The target is a bacterial homolog of stage 0 sporulation protein A, possibly a single domain of it.

Target sequence: MSKLNILIIEDDPQTVKLIKFILEKEDYSTISAKDGEEGLQMAREKKPDLIVLDLMLPGIDGYRVCEILKANPVTKEIPVVVLTALDTGVDFEKALEKKADWYITKPFEPQHLLKRVNYLIEKRKKDENK

The site spans helices, strands and loops. On the target, a hydrophobic patch of F92, L96, W102 and Y103 is accompanied by acidic D87 and E93, polar T105, and a helix bearing H112, K115, R116 and Y119. The binder is a nanobody, numbered sequentially along its chain.

Starting binder: QVQLQESGGGLVQAGGSLRLSCAASGSLSDDYIAGWYRQAPGKQREFVAISIDGKTSYAGSVKGRFTISRDNAKNTVYLQMNSLEPEDTAVYYCNVAEPEARYWGQGTQVTVSA

Backbone model:
């Protein structure tokens, strides 16, 4: 039985290590991309079950990455959870405009990450049945 | 369907305080995002405050004066407004977001006199 796979799009190696540790302890497999272009390519090629996306990426920003993911028929059904520092509500509004599925604020607690990830994975499974 | 109703607005002198309430009818997940927005006459609706994951963020113009809070047992969101200024005069709207839906209240008028 293959594990559900989560793509982490995040340029900070310490944040990637933390997210991998949290998710893999709960029996998810993880893959990571260090920037938006790599993230978009991996989303298309690997078709993960969920994407964790940092809004603050080098190069193409995370809001644009989210917009591209949701516009592409190959990737639009993959749930996207965004990571944000929550400096203002503008980040939240902009991510919702780009159709992010949910938010996690940084710094985050492991249980908050897991709760959001688990919820969206379960919702996707229900939507795909029948 | 969730319906939101704001209350607690009114007329107050500059320097005064008001507490707005936003009661939700219906069922909300315990993961909802709560926010307050305002719209002054002739202006676009603007962000005031947000509560997400137990954290809060505020517009620069209200930071240090306003506090968003919530009571999940009562399905109610609050905005405590201290040190009010005439520039805070607006209709204040409550907003609640869930993964599948975003709800808005009807608004409550806050008027701050000099």
């Amino acid at each position: 039985m293959s594990k559900l796979n989560i793509l982490i799009i995040e340029d900070d190696p310490q944040t990637v290590k933390l997210i991998k540790f949290i998710l893999e302890k709960e029996d998810y497999s993880t893959i990571s991309a260090k920037d938006g272009e790599e993230g978009l390519q991996m989303a298309r090629e690997k078709k993960p079950d969920l994407i964790v996306l940092d809004l603050m990426l080098p190069g193409i920003d995370g809001y644009r990455v989210c917009e591209i993911l949701k516009a592409n028929p190959v990737t639009k059904e993959i749930p996207v959870v965004v990571l944000t520092a929550l400096d203002t509500g503008v980040d939240f509004e902009k991510a919702l405009e780009k159709k992010a599925d949910w938010y996690i604020t940084k710094p985050f607690e492991p249980q908050h990450l897991l709760k959001r990830v688990n919820y969206l994975i379960e919702k996707r499974k229900k939507d795909e049945n029948k | 369907q969730v319906q939101l109703q704001e209350s607690g607005g009114g007329l107050v002198q500059a320097g005064g305080s008001l507490r707005l309430s936003c009661a939700a009818s219906g069922s909300l997940s315990d993961d909802y995002i709560a926010g307050w927005y305002r719209q002054a006459p002739g202006k676009q609706r603007e962000f005031v405050a947000i509560s997400i994951d137990g954290k809060t963020s505020y517009a620069g113009s209200v930071k240090g004066r306003f506090t968003i809070s919530r009571d999940n047992a009562k399905n109610t969101v609050y905005l405590q407004m201290n040190s009010l200024e005439p520039e805070d005069t607006a209709v204040y709207y409550c907003n609640v977001a869930e993964p599948e839906a975003r709800y808005w209240g009807q608004g409550t008028q806050v008027t701050v006199s000099a």

All structures and binding effects here come from computation, and none has been measured. Each variant changes the reference, meaning the best binder so far, beginning with the starting sequence.

Q: Binder D53, in CDR2, hydrogen-bonds to the backbone of target T105 and forms a salt bridge with R116. What does D53N do?

A: Predicted affinity holds about level, and the reference stays. The neutral asparagine only grazes the target, and binder K55 loses its hydrogen bonds to target T105 and P107. The contacts do not explain why these losses cost so little.

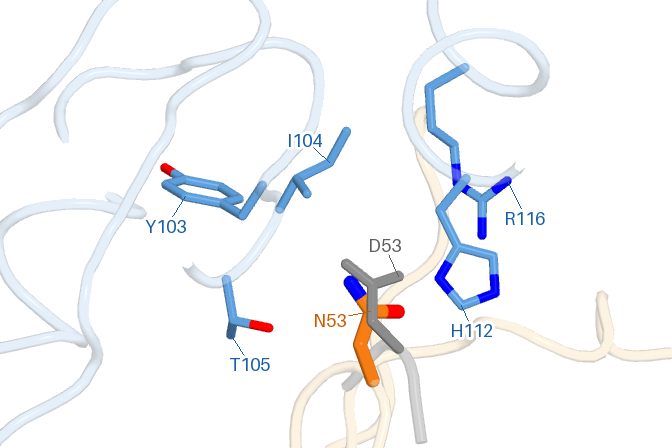
D53N, with the old side chain gray, the new one orange, and target residues including T105, H112 and R116 blue. These views use one predicted model apiece and draw its polar contacts as dashes; a bond that most other predictions lack is treated as absent in the text.

Q: In CDR3, A97 rests against target F92, while E98 brushes target W102. How do A97L and E98T fare together?

A: Predicted affinity rises, and both changes enter the reference. L97 lies against target W102, which T98 still only brushes. Elsewhere, binder S57 gains a hydrogen bond to the target's G89 backbone, and binder D53 loses its salt bridge. Leucine may cover the hydrophobic patch better, but neither change is tested alone.

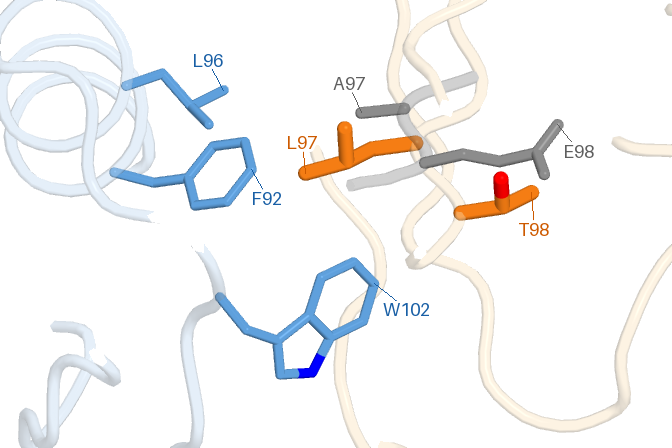
A97L and E98T beside target F92, L96 and W102.

Q: What happens when L97H replaces the leucine lying against target W102?

A: There is little change in predicted affinity, so leucine stays. Histidine touches target L96, W102 and Y103, and binder D53 regains its salt bridge. The cost of burying a more polar side chain may offset the wider contact.

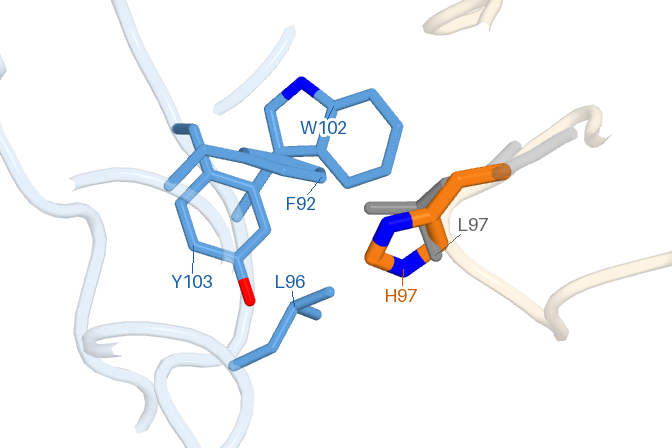
L97H with target F92, L96, W102 and Y103.

Q: In the current reference, binder D53 hydrogen-bonds to the backbone and side chain of target T105. What does D53N do here?

A: Predicted affinity rises, and N53 is kept. It retains the backbone bond and adds a hydrogen bond to target H112, while binder S29 and D31 gain polar contacts with target K115. Unlike in the starting design, the aspartate has no salt bridge to give up, which may explain the different result.

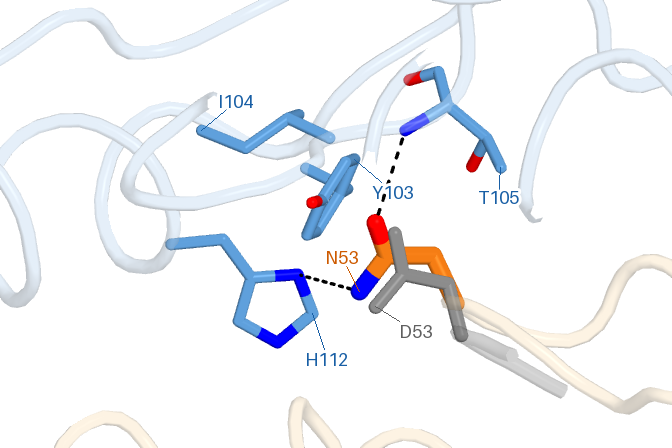
D53N near target Y103, I104, T105 and H112.

Q: I33, in CDR1, sits among target F92, W102 and Y103. What follows from I33K?

A: Predicted affinity falls. Lysine still reaches F92 and Y103 but leaves W102, and binder D31 loses its salt bridge to target K115. A charged group is probably costly to bury in this aromatic patch.

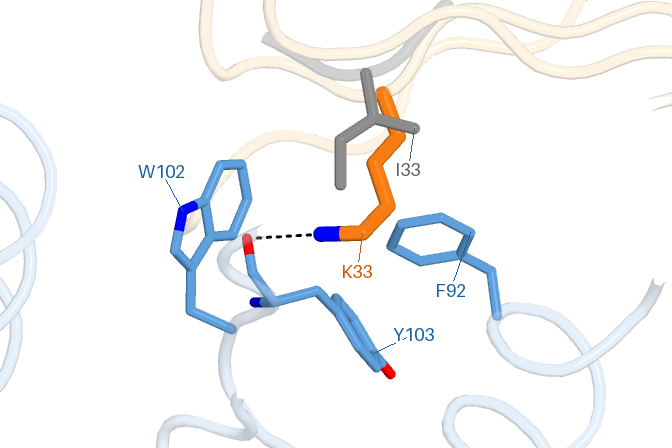
I33K with target F92, W102 and Y103.

Q: Binder I50, in CDR2, touches target L86 and F92. Binder R102, in CDR3, forms a salt bridge with target E93 and leans on L96. What is the effect of I50V with R102Y?

A: The pair lowers predicted affinity. Valine keeps the same partners, while tyrosine keeps L96 but cannot supply the salt bridge. Lost charge pairing is a likely cause, though the smaller valine could contribute.

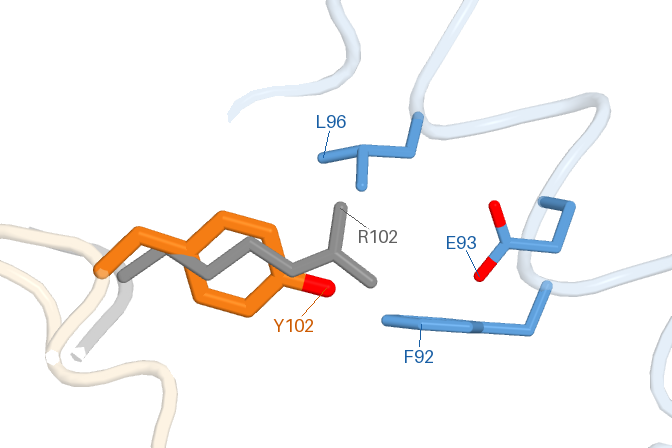
R102Y beside target F92, E93 and L96.

Q: K55, in CDR2, touches target T105 and hydrogen-bonds to the backbone of A85 and K106. E100, in CDR3, lies against target Y119 and hydrogen-bonds to it. How do K55L and E100M fare?

A: Predicted affinity falls sharply, and the binder cannot be placed reliably on the target. Both changes trade a charged, hydrogen-bonding side chain for a hydrophobic one. That plausibly removes anchoring contacts, but their separate effects are unknown.

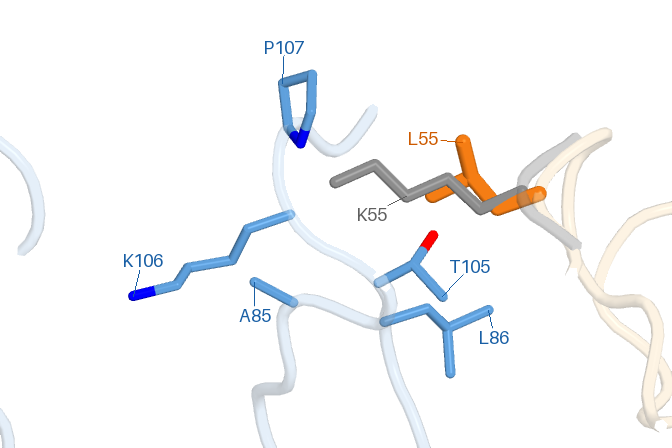
K55L with target A85, T105 and K106.

Q: D31, in CDR1, touches target H112 and forms salt bridges with K115 and R116. What does D31I do?

A: A large fall in predicted affinity follows, with the binding geometry left uncertain. Isoleucine cannot pair with the basic residues of this helix, which suggests that the acidic group matters.

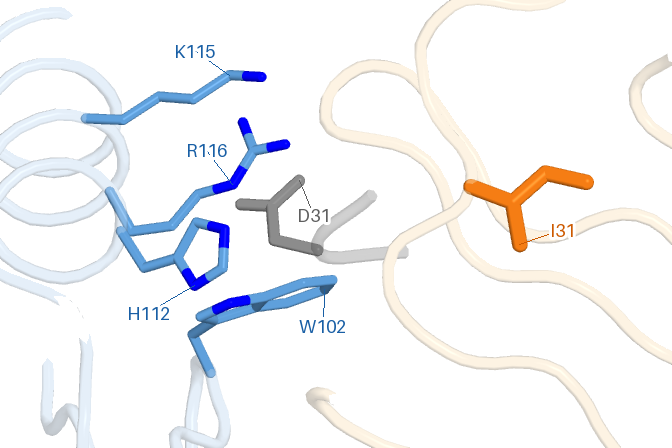
D31I laid onto the earlier design's pose, near target H112, K115 and R116.

Q: I52, in CDR2, contacts target L86 and T105. What comes of I52W?

A: Predicted affinity falls. Tryptophan reaches further, adding target T84, F92, Y103 and I104, but binder N53 loses its bond to the T105 backbone and binder I33 loses target W102. The bulky ring may gain its contacts by displacing useful neighbors.

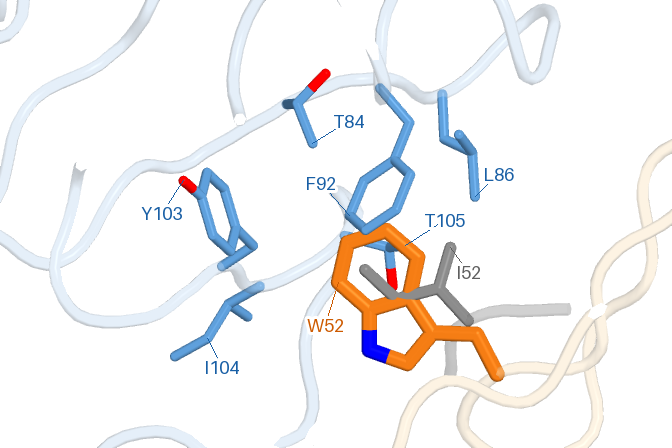
I52W among target T84, L86, F92, Y103, I104 and T105.

Q: D30, in CDR1, hydrogen-bonds to target H112. How does D30G compare with the reference?

A: Its predicted affinity is lower. Glycine makes no lasting contact, and binder S29 loses its hydrogen bond to target K115. Besides removing a polar side chain, the change may loosen the loop.

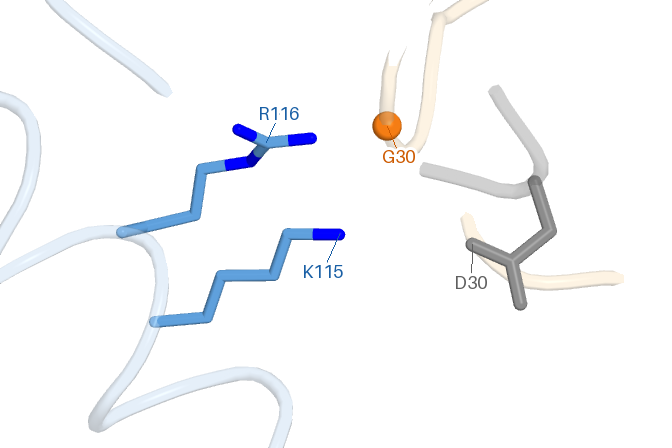
D30G near target K115 and R116, with the old binder laid onto the new pose.

Q: Binder D31 pairs with target K115 and R116, and binder N53 hydrogen-bonds to target T105 and H112. What happens with D31Y and N53G?

A: Together they bring predicted affinity down. Tyrosine settles against target W102 without the salt bridges, and glycine only skims T105. Polar contacts disappear at both positions, so either change could be responsible.

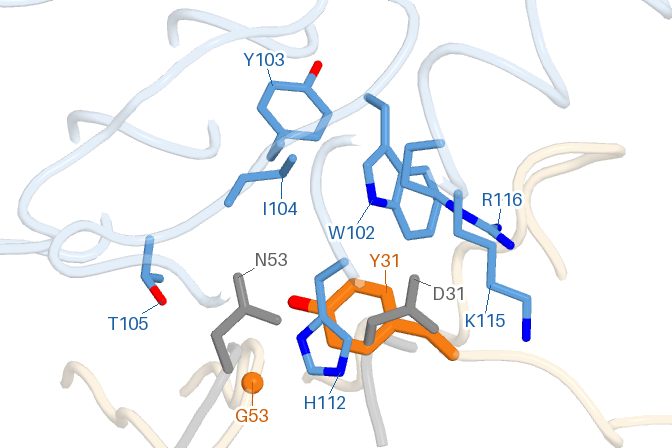
D31Y and N53G with target W102, T105, H112, K115 and R116.

Q: S57, in CDR2, touches target L86 and T88 and hydrogen-bonds to the G89 backbone. What does S57D do?

A: Predicted affinity rises, making this variant the reference. Aspartate keeps the T88 and G89 contacts, and binder K55 gains a salt bridge with target D87, although contacts with L86 are lost. The benefit may be indirect, with the new acid helping to position the lysine.

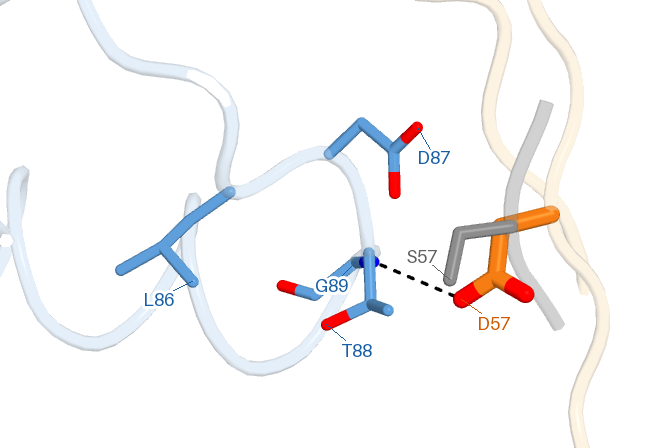
S57D beside target L86, D87, T88 and G89.

Q: Binder I52 now touches target F92, Y103 and T105, while A34 in CDR1 and A101 in CDR3 have no consistent target partner. How do A34V, I52L and A101G fare together?

A: They raise predicted affinity, and all are carried forward. Leucine keeps the old partners and adds target D87, while binder I50 gains target G89. V34 and G101 remain without lasting contacts. Leucine may fit better, but the other changes could also act through loop shape.

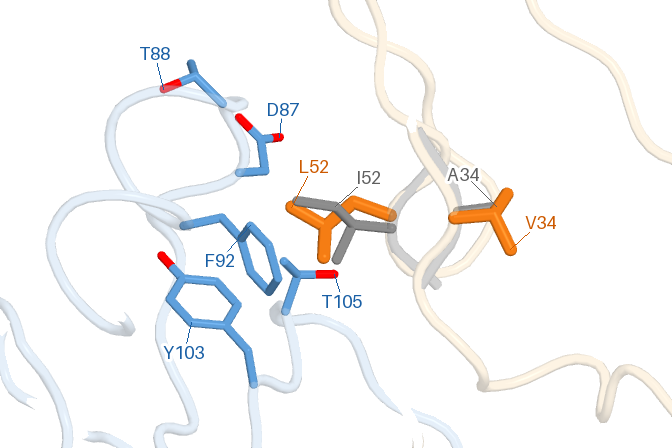
I52L and A34V with target D87, F92, Y103 and T105.

Q: Binder R102 still pairs with target E93 and touches L96. What does R102Y do by itself?

A: Predicted affinity falls steeply. Tyrosine keeps L96 but loses the salt bridge, and hydrogen bonds from binder D30 to target H112 and from binder N53 to the T105 backbone also vanish. Hydrophobic contact apparently cannot replace the charge pair.

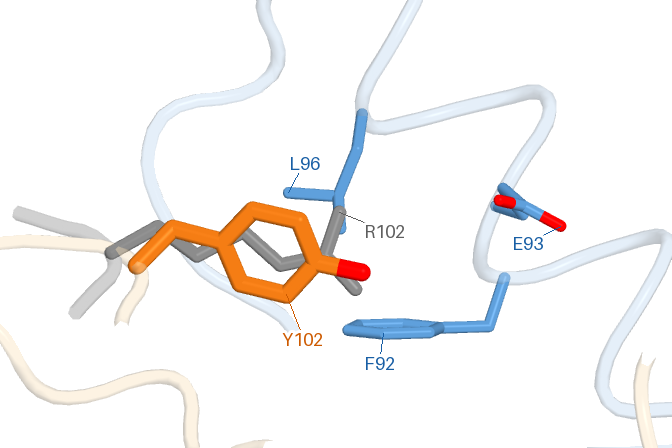
R102Y with target F92, E93 and L96.

Q: S29, in CDR1, hydrogen-bonds to target K115. What follows from S29K?

A: The result is a large fall in predicted affinity. The new lysine has only glancing contact with target K115 and R116, and the hydrogen bond is gone. Repulsion between like charges is a likely reason.

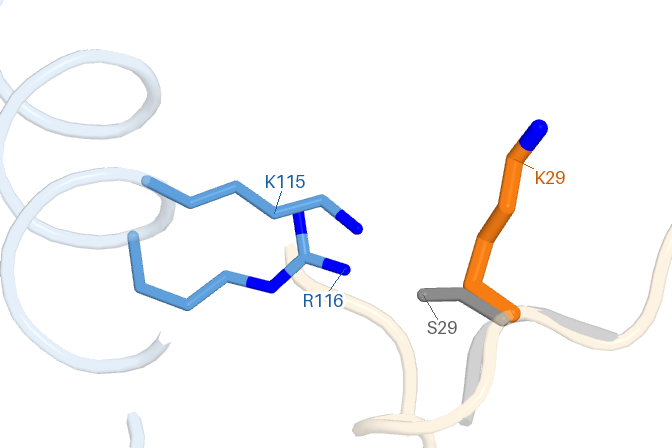
S29K near target K115 and R116.

Q: Binder L97 now nestles against target F92, L96 and W102, while binder R102 engages target E93 and L96. What is the effect of L97M with R102W?

A: Predicted affinity falls far below that of the reference, and no dependable arrangement of the complex emerges. Losing the arginine's charge would fit the earlier results, though the methionine's part is unknown.

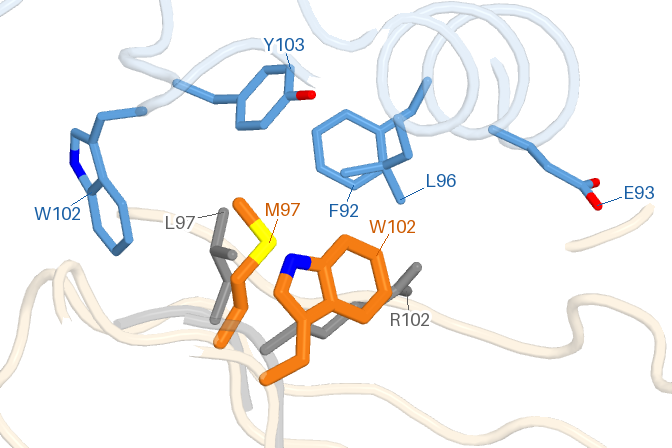
L97M and R102W with target F92, E93, L96 and W102.

Q: What if R102N puts a small polar residue in place of the arginine that meets target E93 and L96?

A: Predicted affinity falls heavily. Asparagine makes no sustained contact, and binder framework residue Y37 loses its own hydrogen bond to E93. Polarity alone seems insufficient without arginine's reach and charge.

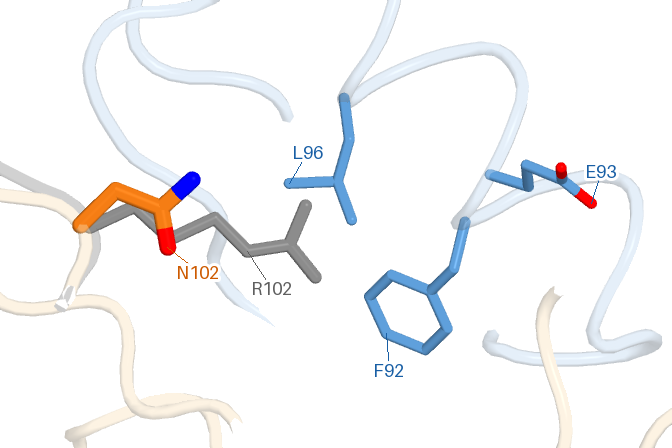
R102N beside target F92, E93 and L96.

Q: Y32, in CDR1, lightly brushes target W102 and R116. How does Y32H fare?

A: Predicted affinity falls, even though histidine gains a hydrogen bond to R116. The contacts do not account for this outcome.

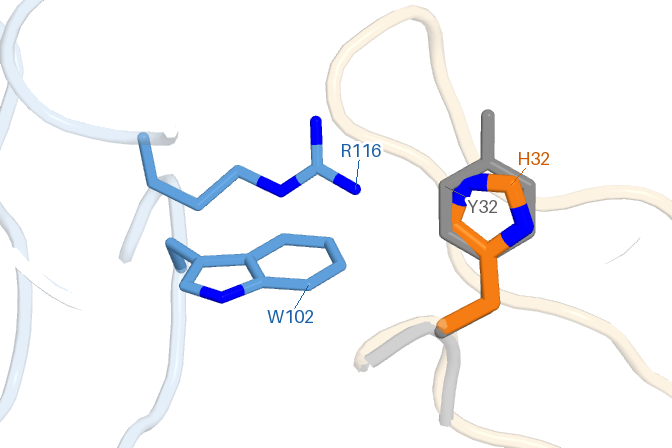
Y32H with target W102 and R116.

The best design overall is the reference completed by A34V, I52L and A101G, which also carries A97L, E98T, D53N and S57D. Its predicted affinity is far above that of the starting binder, and its interface is modelled with confidence.

Final binder: QVQLQESGGGLVQAGGSLRLSCAASGSLSDDYIVGWYRQAPGKQREFVAISLNGKTDYAGSVKGRFTISRDNAKNTVYLQMNSLEPEDTAVYYCNVLTPEGRYWGQGTQVTVSA

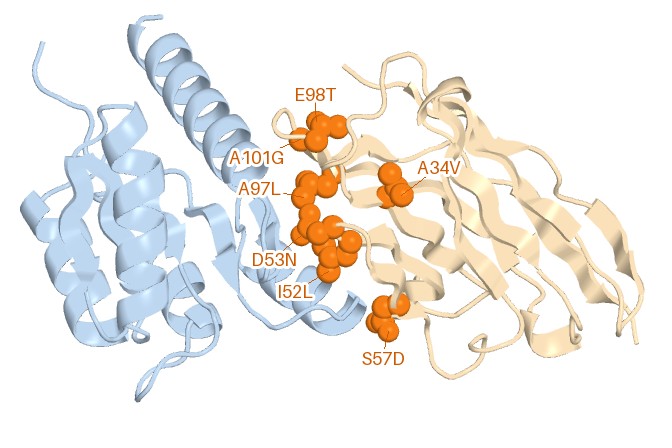
The whole final complex, with the target pale blue, the binder pale orange, and side chains that differ from the start as orange spheres.

The predictions favor a binder that covers the target's hydrophobic patch with medium-sized aliphatic side chains. Binder I33, I50, L52 and L97 share target F92 and between them reach L96, W102 and Y103. Lysine at 33 and tryptophan at 52 are disfavored, while histidine at 97 brings no clear gain.

Around that patch, they favor complementary charges. Binder position 31 calls for an acid facing target K115 and R116, and position 102 for arginine facing target E93, supported by binder Y37. In CDR1, small polar S29 and D30 supply hydrogen bonds to target K115 and H112. In CDR2, N53 bonds to target T105, K55 pairs with target D87, and D57 bonds to the target's G89 backbone, although the advantage of N53 appears only after the changes at 97 and 98. In CDR3, P99 and E100 meet target Y119.

The predictions weigh most strongly against removing the charge at binder position 31 or 102, placing lysine at 29 beside the basic helix, and making 55 and 100 hydrophobic together. Glycine at 30 and histidine at 32 are also best avoided.